Tuning an antibody Fv against biotin carboxyl carrier protein

The starting design is an antibody Fv, modelled with loops from both VH and VL resting on a methionine-rich, largely hydrophobic surface. That surface belongs to the target, the biotin carboxyl carrier protein of acetyl-CoA carboxylase from Actinomycetes. All structures and binding effects here are computed, and it would take experiments to confirm them.

Target sequence: MCAPMIGTFYHAPEPGAPPYVSVGDTITPGQPIGILEVMKMMSPVEADVAGRVVEILAADGTAVEFQQRLIAVEPA

Starting design: VH: QVQLQESGGGLVNLGGSMTLSCVASGFYFHLYFMSWVRQTPEKTLELVAAITGIKGEIIYPDTLKGRVTISRDNAKKTLYLQMSSLNFEDTALYYCARLDIAEMAFAYWGQGTTVTVSS VL: DIELTQSPPSLPVSLGDQVSISCRSSQSLLHSNGFTFLHWYLQKPGQSPKLVIYKVSNRLSGVPDRFSGSGSGTDFTLKISRVAAEDLGLYFCSQTVELLPTFGSGTKLEIK

Modelled complex:
């Protein structure tokens, strides 16, 4: 799962909220996995595959590059 | 799967007010940047109002500030546009549109609802 | 506000023609993040606008490869190499480099 744009990646919709995904979670296509802030606009990053989350690669509140890996997924 | 359905258009009097609705389905509505875009009888496209996902930050063009209000009800997955002090230039087809961050563009549009201002 | 001026406003064609539509911006559409946020929409008669090209030159999935976009800074072009009947309609350029998106004046592609 890679960043669709350059921006700031967040694990949750707001500070203190549960993260969208954690290691071990099963995800389905279209499921929000995080938030990307681009040009002050916040938007979901949605899963493009079904599978199990094996690693969260991008830290919460950090800058990410275009196509930077955000999470690692073991396909279903 | 993604669907946007506008309603609330019709004939309104000069100087009147109206409220448009856009019901969304097939996506996590509260997360998305949503907009009202209108198309005039001359076929010109104009942004009327926009509201960001999550924080709900609002954007109006200067020419419409004070006369328009955009809002969203995330529980009902519905976007609203209120317009007041209507004039003939507000006659248009009003679209609900979703901005997608990968394209940074409006990838999804409703079918539109028509507002006609008459005297 | 960023103004987008399209030319020509009307473009009569025969099927199979190659055509170009110009979009000129009042200021650069290159964002400090390195992307240029210039897009093209097609509105077929009786339909809503549909995204065709995004970020200058990227075709949306399902858009035929006879559509190509190019340009930089303030000057942009949409080219259609062999106009088909389904390509007829209104073309709009649009920018999202700022929080207030704007649209071009429009170009009507129609049969001579």
């Amino acid at each position: 799962m890679c960043a669709p744009m350059i921006g700031t990646f967040y694990h949750a919709p707001e500070p203190g909220a549960p993260p969208y995904v954690s290691v071990g979670d099963t995800i389905t296509p279209g499921q929000p996995i995080g938030i990307l802030e681009v040009m002050k606009m916040m938007s979901p990053v949605e899963a493009d595959v079904a599978g199990r989350v094996v690693e969260i690669l991008a830290a919460d509140g950090t800058a990410v590059e275009f196509q930077q890996r955000l999470i690692a997924v073991e396909p279903a | 799967q993604v669907q946007l359905q506008e309603s609330g258009g019709g004939l309104v009097n000069l100087g009147g007010s109206m409220t448009l609705s856009c019901v969304a389905s097939g996506f996590y509505f509260h997360l998305y940047f949503m907009s009202w875009v209108r198309q005039t009888p001359e076929k010109t496209l104009e942004l009327v109002a926009a509201i960001t996902g999550i924080k709900g930050e609002i954007i109006y063009p200067d020419t419409l500030k004070g006369r328009v209000t955009i809002s969203r009800d995330n529980a009902k997955k519905t976007l609203y546009l209120q317009m007041s002090s209507l004039n003939f230039e507000d006659t248009a087809l009003y679209y609900c549109a979703r901005l997608d961050i990968a394209e940074m563009a409006f990838a999804y549009w409703g079918q539109g609802t028509t507002v006609t201002v008459s005297s | 506000d960023i103004e987008l001026t399209q030319s020509p406003p009307s473009l009569p064609v025969s099927l199979g023609d190659q055509v170009s539509i110009s979009c000129r911006s009042s200021q650069s559409l290159l964002h400090s993040n390195g992307f240029t946020f210039l897009h093209w929409y097609l509105q077929k008669p009786g339909q809503s606008p549909k995204l065709v090209i995004y970020k200058v030159s990227n075709r949306l999935s399902g858009v035929p490869d006879r559509f190509s976009g190019s340009g930089s800074g303030t000057d942009f072009t949409l080219k259609i190499s062999r106009v088909a009947a389904e390509d007829l309609g209104l073309y709009f350029c649009s920018q999202t480099v700022e929080l207030l998106p704007t649209f071009g004046s429009g170009t009507k592609l129609e049969i001579k």

Numbering runs sequentially along each chain, without an antibody numbering scheme. Antibody residues are marked VH or VL, and unmarked residues belong to the target.

In CDR-H1, VH Tyr28, VH Leu31 and VH Tyr32 cover Pro32 and Pro44, with VH Tyr32 also hydrogen bonding to Glu46, while VH Phe33 meets Met41. CDR-H2 reaches Ile35 and Met42. In CDR-H3, VH Ile101 lies against Leu36 and Ser43, and VH Met104 sits among Met5, Val38, Met39 and Met41. The light chain covers Met5, Ile6, Met39 and Phe66, mostly through CDR-L1. This design is the current lead until a variant outperforms it.

The first variant combines VH Tyr28Trp, VH Ile101Leu, VL Phe35Met and VL Thr96Ile. Per the model, it probably impairs recognition of the target. The tryptophan adds Gln31 to its Pro32 contact, and the leucine picks up Val38. However, VH Met104 loses Val38, and VL Met35 misses Phe66, which the phenylalanine reached. VL position 96 only grazes Med39's place in the interface either way. Losing the aromatic pairing may outweigh the gains, though no mutation is tested alone. The starting design stays.

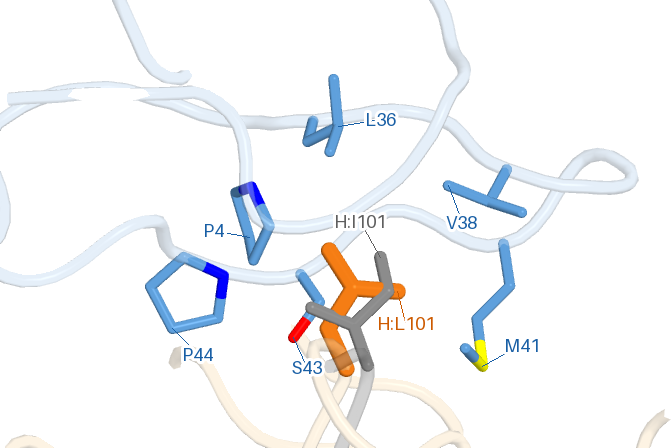
VH Ile101Leu near Leu36, Val38 and Ser43, with the old side chain in gray, the new one in orange and target residues in blue. Only one of the repeated predictions is pictured each time, with dashes for its possible hydrogen bonds; only those that persist from model to model count as bonds in the text.

Once VH Leu31Phe, VH Ile54His, VH Ile101Val and VL Glu98Gln are in the sequence, affinity is predicted to be higher. Although smaller than isoleucine, VH Val101 keeps Leu36 and Ser43, adds Val38, Met41 and Met42, and hydrogen bonds to Ser43 through its backbone. Trimming the side chain may let the loop settle closer to the target's strands.

VH Phe31 trades Pro32 and Pro44 for Pro13 and Ile35. VH His54 leaves Ile35 to touch Glu14 and hydrogen bond to the Pro13 backbone, while VL Gln98 stays peripheral. The unchanged VH Tyr28 gains packing against Tyr20 and Pro44, plus a hydrogen bond to Tyr20. The credit belongs to the whole set, which becomes the current lead.

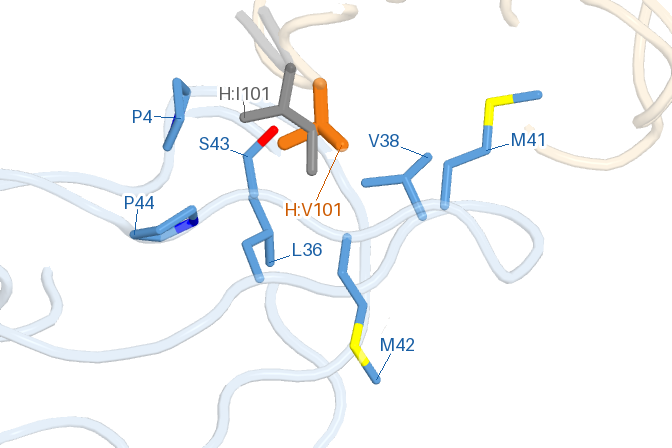
VH Ile101Val among target residues Leu36, Val38, Met41, Met42 and Ser43.

If VL Phe35Asn and VL Phe37Tyr go ahead, the current lead is expected to remain the better binder by far. In the lead, these phenylalanines cover Met5, Ile6, Met39 and Phe66. The variant cannot be placed reliably on the target, so its contacts are unknown. Plausibly, an amide and a hydroxyl find few polar partners on this greasy patch.

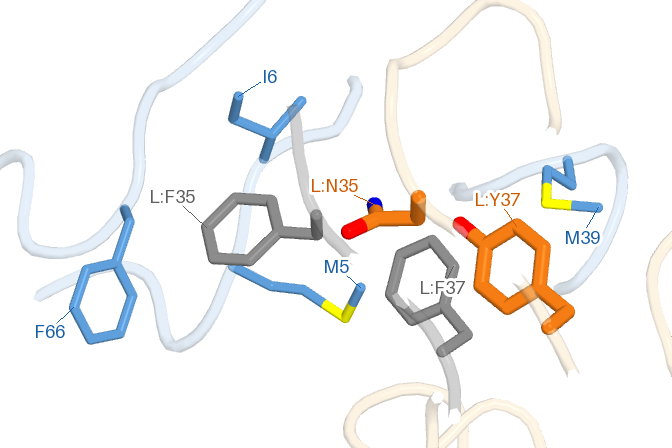
VL Phe35Asn and VL Phe37Tyr beside target residues Met5, Ile6, Met39 and Phe66.

Following VH Phe31Val and VL Asn33Ser, the antibody is predicted to bind more tightly. VH Val31 keeps Ile35 and exchanges Pro13 for Pro44, while VL Ser33 touches Ile6 just as the asparagine did. VH His54 gains Pro15, and VH Met104 loses Met39. A compact valine may fit better between Ile35 and Pro44, but the serine could contribute too. Both mutations join the current lead.

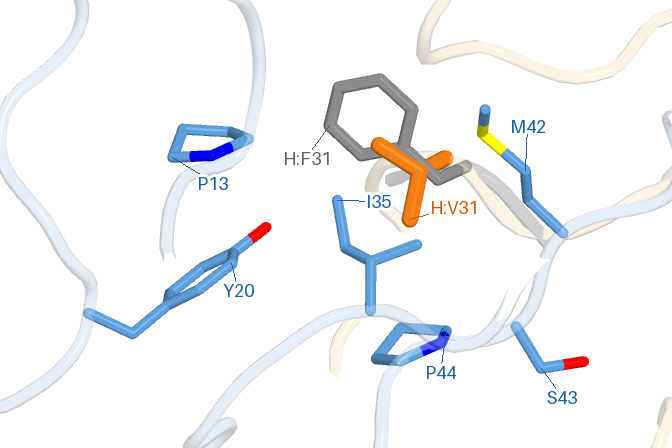
VH Phe31Val with target residues Pro13, Ile35 and Pro44.

Checked in silico, VH Tyr32Phe with VL Ser33Asp looks like a major downgrade. VH Phe32 still lies against Ser43 and Pro44, and VL Asp33 still meets Ile6. The losses appear elsewhere, in the hydrogen bonds from VH Tyr28 to Tyr20 and from VH Thr52 to the Met42 backbone. Removing the hydroxyl, or putting a charge beside hydrophobic Ile6, may shift the fit. Neither mutation is kept.

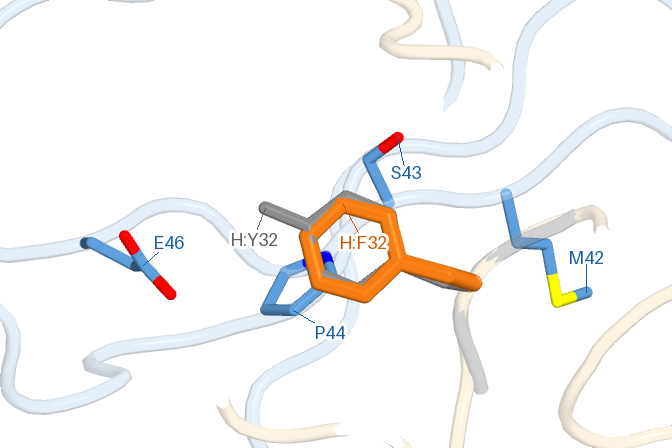
VH Tyr32Phe near target residues Ser43, Pro44 and Glu46.

Per the model, combining VH Tyr32Ser, VH Leu99Tyr, VL His31Val and VL Gln98Leu probably impairs recognition severely. No dependable structure emerges to explain why. In the current lead, which stays, VH Leu99 rests on Met41 and bonds to Ser43 through its backbone, so a tyrosine might crowd that approach. The variant also removes the rings that meet Pro44 from VH position 32 and Met39 from VL position 31.

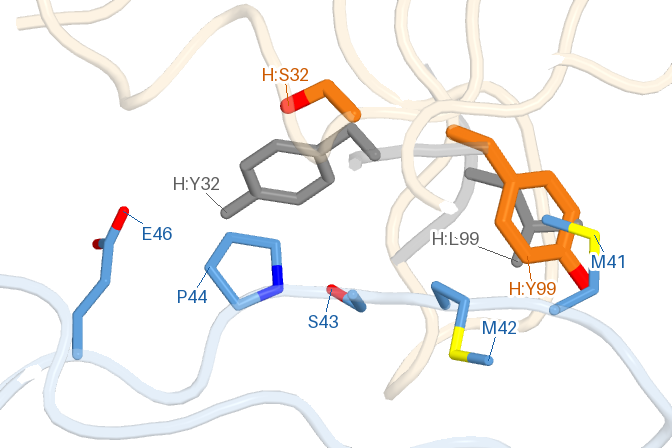
VH Tyr32Ser and VH Leu99Tyr along target residues Met41 to Pro44.

Once VH Tyr28Leu and VH Tyr32Thr are in place, computed affinity is much lower. VH Leu28 retains Tyr20, Pro32 and Pro44, but its side chain cannot hydrogen bond to Tyr20. VH Thr32 only skims Met42 and Pro44, whereas the tyrosine sat against Ser43 and Pro44. The VH Thr52 bond to Met42 goes too, as does packing between VH His54 and Pro15 and between VL Leu99 and Lys40. This suggests loosening well beyond CDR-H1, and the pair is dropped.

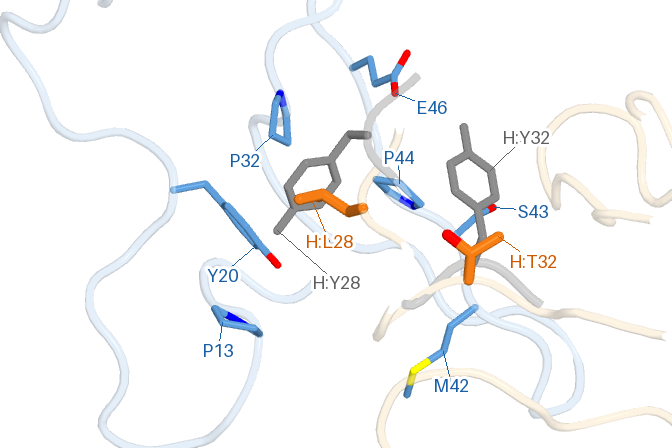
VH Tyr28Leu and VH Tyr32Thr with target residues Tyr20, Pro32, Ser43 and Pro44.

If VH Tyr28Trp, VH Ile59Tyr, VH Val101Gly and VH Ala102Ser are adopted, the prediction is that the current lead remains much the better binder. The variant's position on the target is uncertain. Glycine removes the side chain nestled among Leu36, Val38 and Met41, serine brings polarity to the Pro4 contact, and tryptophan lacks tyrosine's hydroxyl. Any of these could matter, whereas VH Ile59 has no consistent contact to lose.

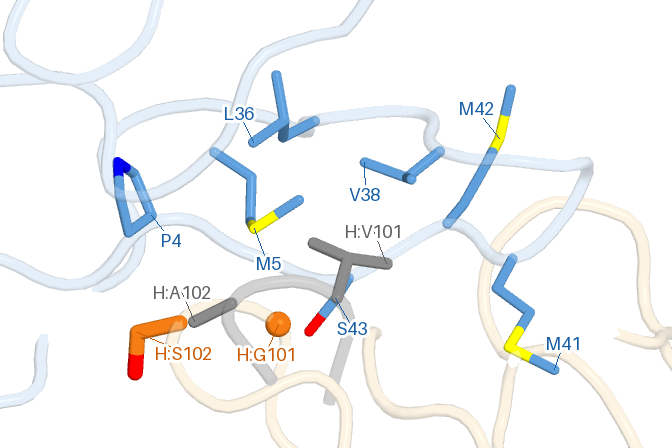
VH Val101Gly and VH Ala102Ser near target residues Pro4, Leu36, Val38 and Met41.

Following VH Phe27Leu, VH Tyr32Arg, VH Leu99Phe and VL Phe37Gly, the antibody is expected to bind far less tightly, so the lead is unchanged. With no trustworthy model of this complex, only the old contacts offer clues. Glycine strips away the ring covering Met5 and Met39, arginine introduces charge near Pro44, and VH Phe99 adds bulk near Met41.

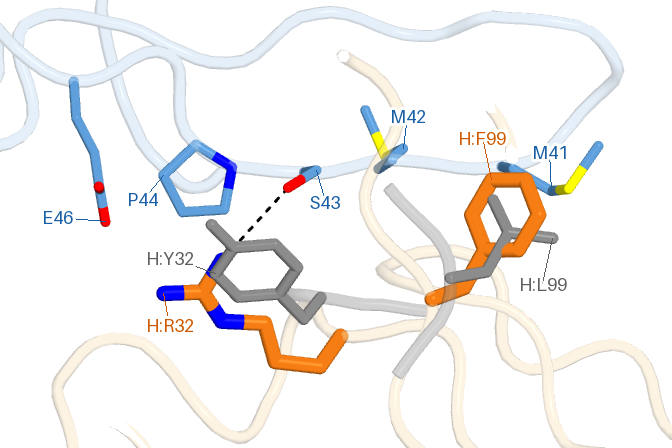
VH Tyr32Arg and VH Leu99Phe beside target residues Met41, Ser43, Pro44 and Glu46.

An in silico check of VH His30Asn with VH His54Ile points to a downgrade. VH His30 only brushes Pro44, and the asparagine makes no lasting contact. VH Ile54 gives up the histidine's packing against Glu14 and Pro15 for a faint touch on Pro13 and Met42. VH Tyr28 also loses Tyr20 and Pro32. Histidine may suit this partly polar target loop better, and the current lead keeps it.

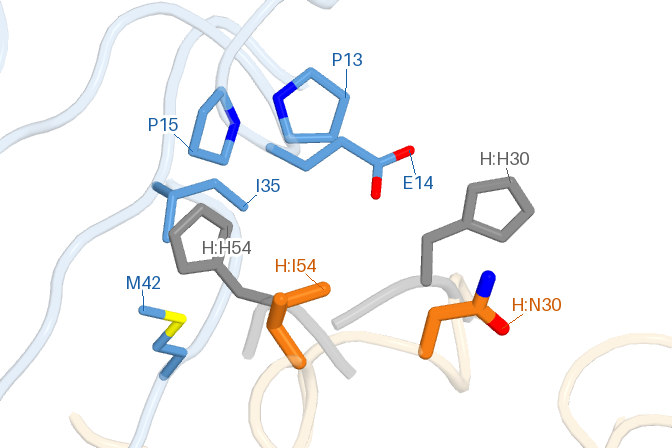
VH His54Ile and VH His30Asn with target residues Pro13, Glu14, Pro15 and Met42.

Per the model, VH Lys55Arg with VH Val101Leu probably weakens recognition a great deal, and both are set aside. No reliable arrangement is found for the variant. In the lead, VH Lys55 makes no stable contact while VH Val101 fits closely against the target's strands. The longer leucine is therefore the likelier cause, although the pairing leaves that unproven.

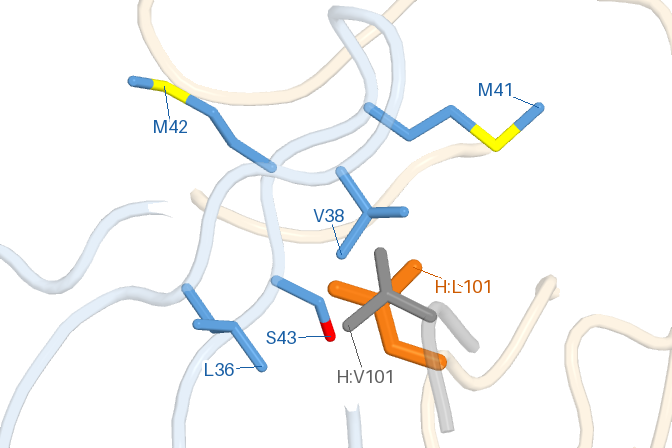
VH Val101Leu among target residues Leu36, Val38, Met41 and Ser43.

Once the sequence carries VH Tyr28Val, VH Phe33Val, VH Lys55Asp and VH Leu99Ser, predicted affinity falls steeply. VH Val28 loses Tyr20 and Pro32 and scarcely reaches Pro44. VH Val33 and VH Ser99 still touch Met41, but their backbone hydrogen bonds to Met42 and Ser43 disappear, along with the bond from VH Thr52. The larger side chains may help hold those backbones in register. New packing from VH Glu57 to Lys40 and VH Met104 to Met39 apparently cannot compensate, and the lead stands.

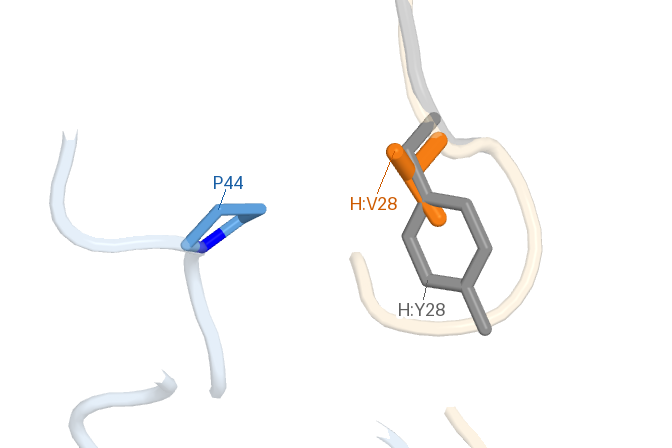
VH Tyr28Val near target Pro44, with the old binder laid onto the new pose.

If VH Tyr28Pro, VH His54Ile, VL Phe37Tyr and VL Val97Thr go in, the current lead is predicted to stay far ahead. VH Pro28 loses Tyr20 and Pro32, and VH Ile54 moves from Glu14 and Pro15 to Pro13 and Met42. Despite some added packing from VH Val31 and VH Met104, the Met42 backbone loses its bonds to VH Phe33 and VH Thr52. Both mutated VL positions keep their contacts, which hints that the VH mutations matter more.

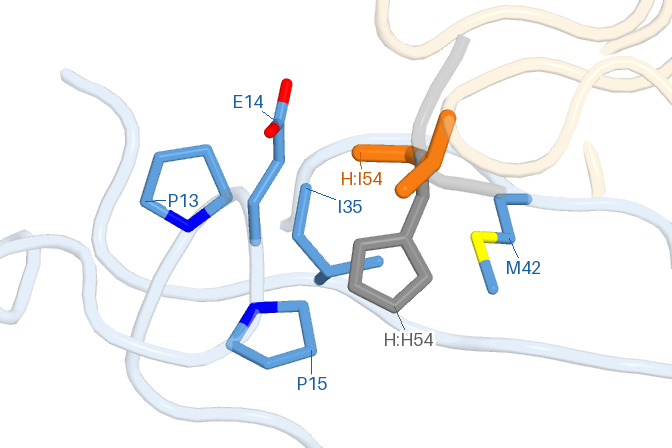
VH His54Ile beside target residues Pro13, Glu14, Pro15 and Met42.

Following VH Tyr28His, VH Tyr32Trp, VH Thr52Tyr and VL Leu99Ile, modelled binding is much weaker. VH His28 holds only Pro32, although VH His30 takes over the hydrogen bond to Tyr20. VH Trp32 keeps Ser43 and Pro44. VH Tyr52 bonds to the backbone of Lys40 instead of Met42, and VL Ile99 largely withdraws from Lys40 and Met41. With gains as well as losses, the contacts do not readily explain so large a drop. The variant is discarded.

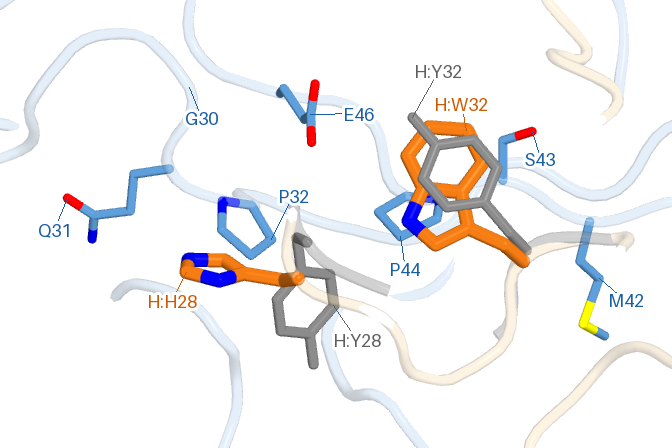
VH Tyr28His and VH Tyr32Trp with target residues Pro32, Ser43 and Pro44.

Checked in silico, VH Val101Leu with VL Ser33Glu looks like a substantial downgrade and is not kept. Its binding geometry is unresolved. Glutamate would bring a charge next to Ile6, as aspartate did earlier, and leucine again replaces the snug valine. Either could be responsible.

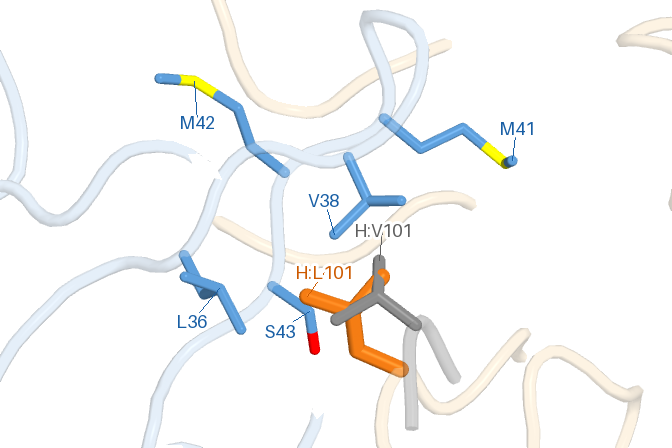
VH Val101Leu next to target residues Leu36, Val38, Met42 and Ser43.

The best design overall is the fourth variant, which differs from the start by VH Leu31Val, VH Ile54His, VH Ile101Val, VL Asn33Ser and VL Glu98Gln. It is predicted to bind far better than the starting design, with moderate confidence in its modelled interface.

Final design: VH: QVQLQESGGGLVNLGGSMTLSCVASGFYFHVYFMSWVRQTPEKTLELVAAITGHKGEIIYPDTLKGRVTISRDNAKKTLYLQMSSLNFEDTALYYCARLDVAEMAFAYWGQGTTVTVSS VL: DIELTQSPPSLPVSLGDQVSISCRSSQSLLHSSGFTFLHWYLQKPGQSPKLVIYKVSNRLSGVPDRFSGSGSGTDFTLKISRVAAEDLGLYFCSQTVQLLPTFGSGTKLEIK

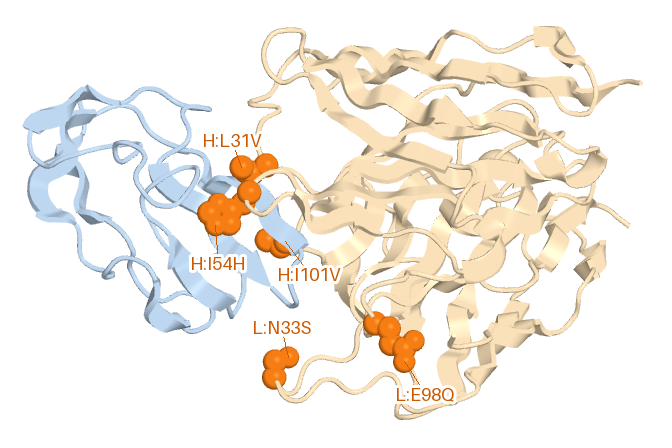
The final complex, with the target in pale blue, the antibody in pale orange and side chains that differ from the start as orange spheres.

The predictions favor a binder that sits close along the target strand from Met41 to Pro44, pairing hydrophobic packing with backbone hydrogen bonds. VH Phe33 and VH Thr52 bond to Met42, while VH Leu99 and VH Val101 bond to Ser43. A small, branched valine is preferred at VH position 101, since variants with leucine or glycine there all fare worse.

Around that center, the predictions favor tyrosine at VH position 28 to pack against and bond with Tyr20, tyrosine at VH position 32 over Ser43 and Pro44, a compact valine at VH position 31, and histidine at VH position 54 against Glu14 and Pro15. They also favor the nonpolar rings of VL Phe35 and VL Phe37 over the patch around Met5, and a small, neutral VL Ser33 beside Ile6. They argue against acidic residues next to Ile6, against stripping away those aromatic rings, and against changes that disturb the bonds to Met42 and Ser43. Because every variant carries multiple mutations, each of these preferences is an inference from combinations.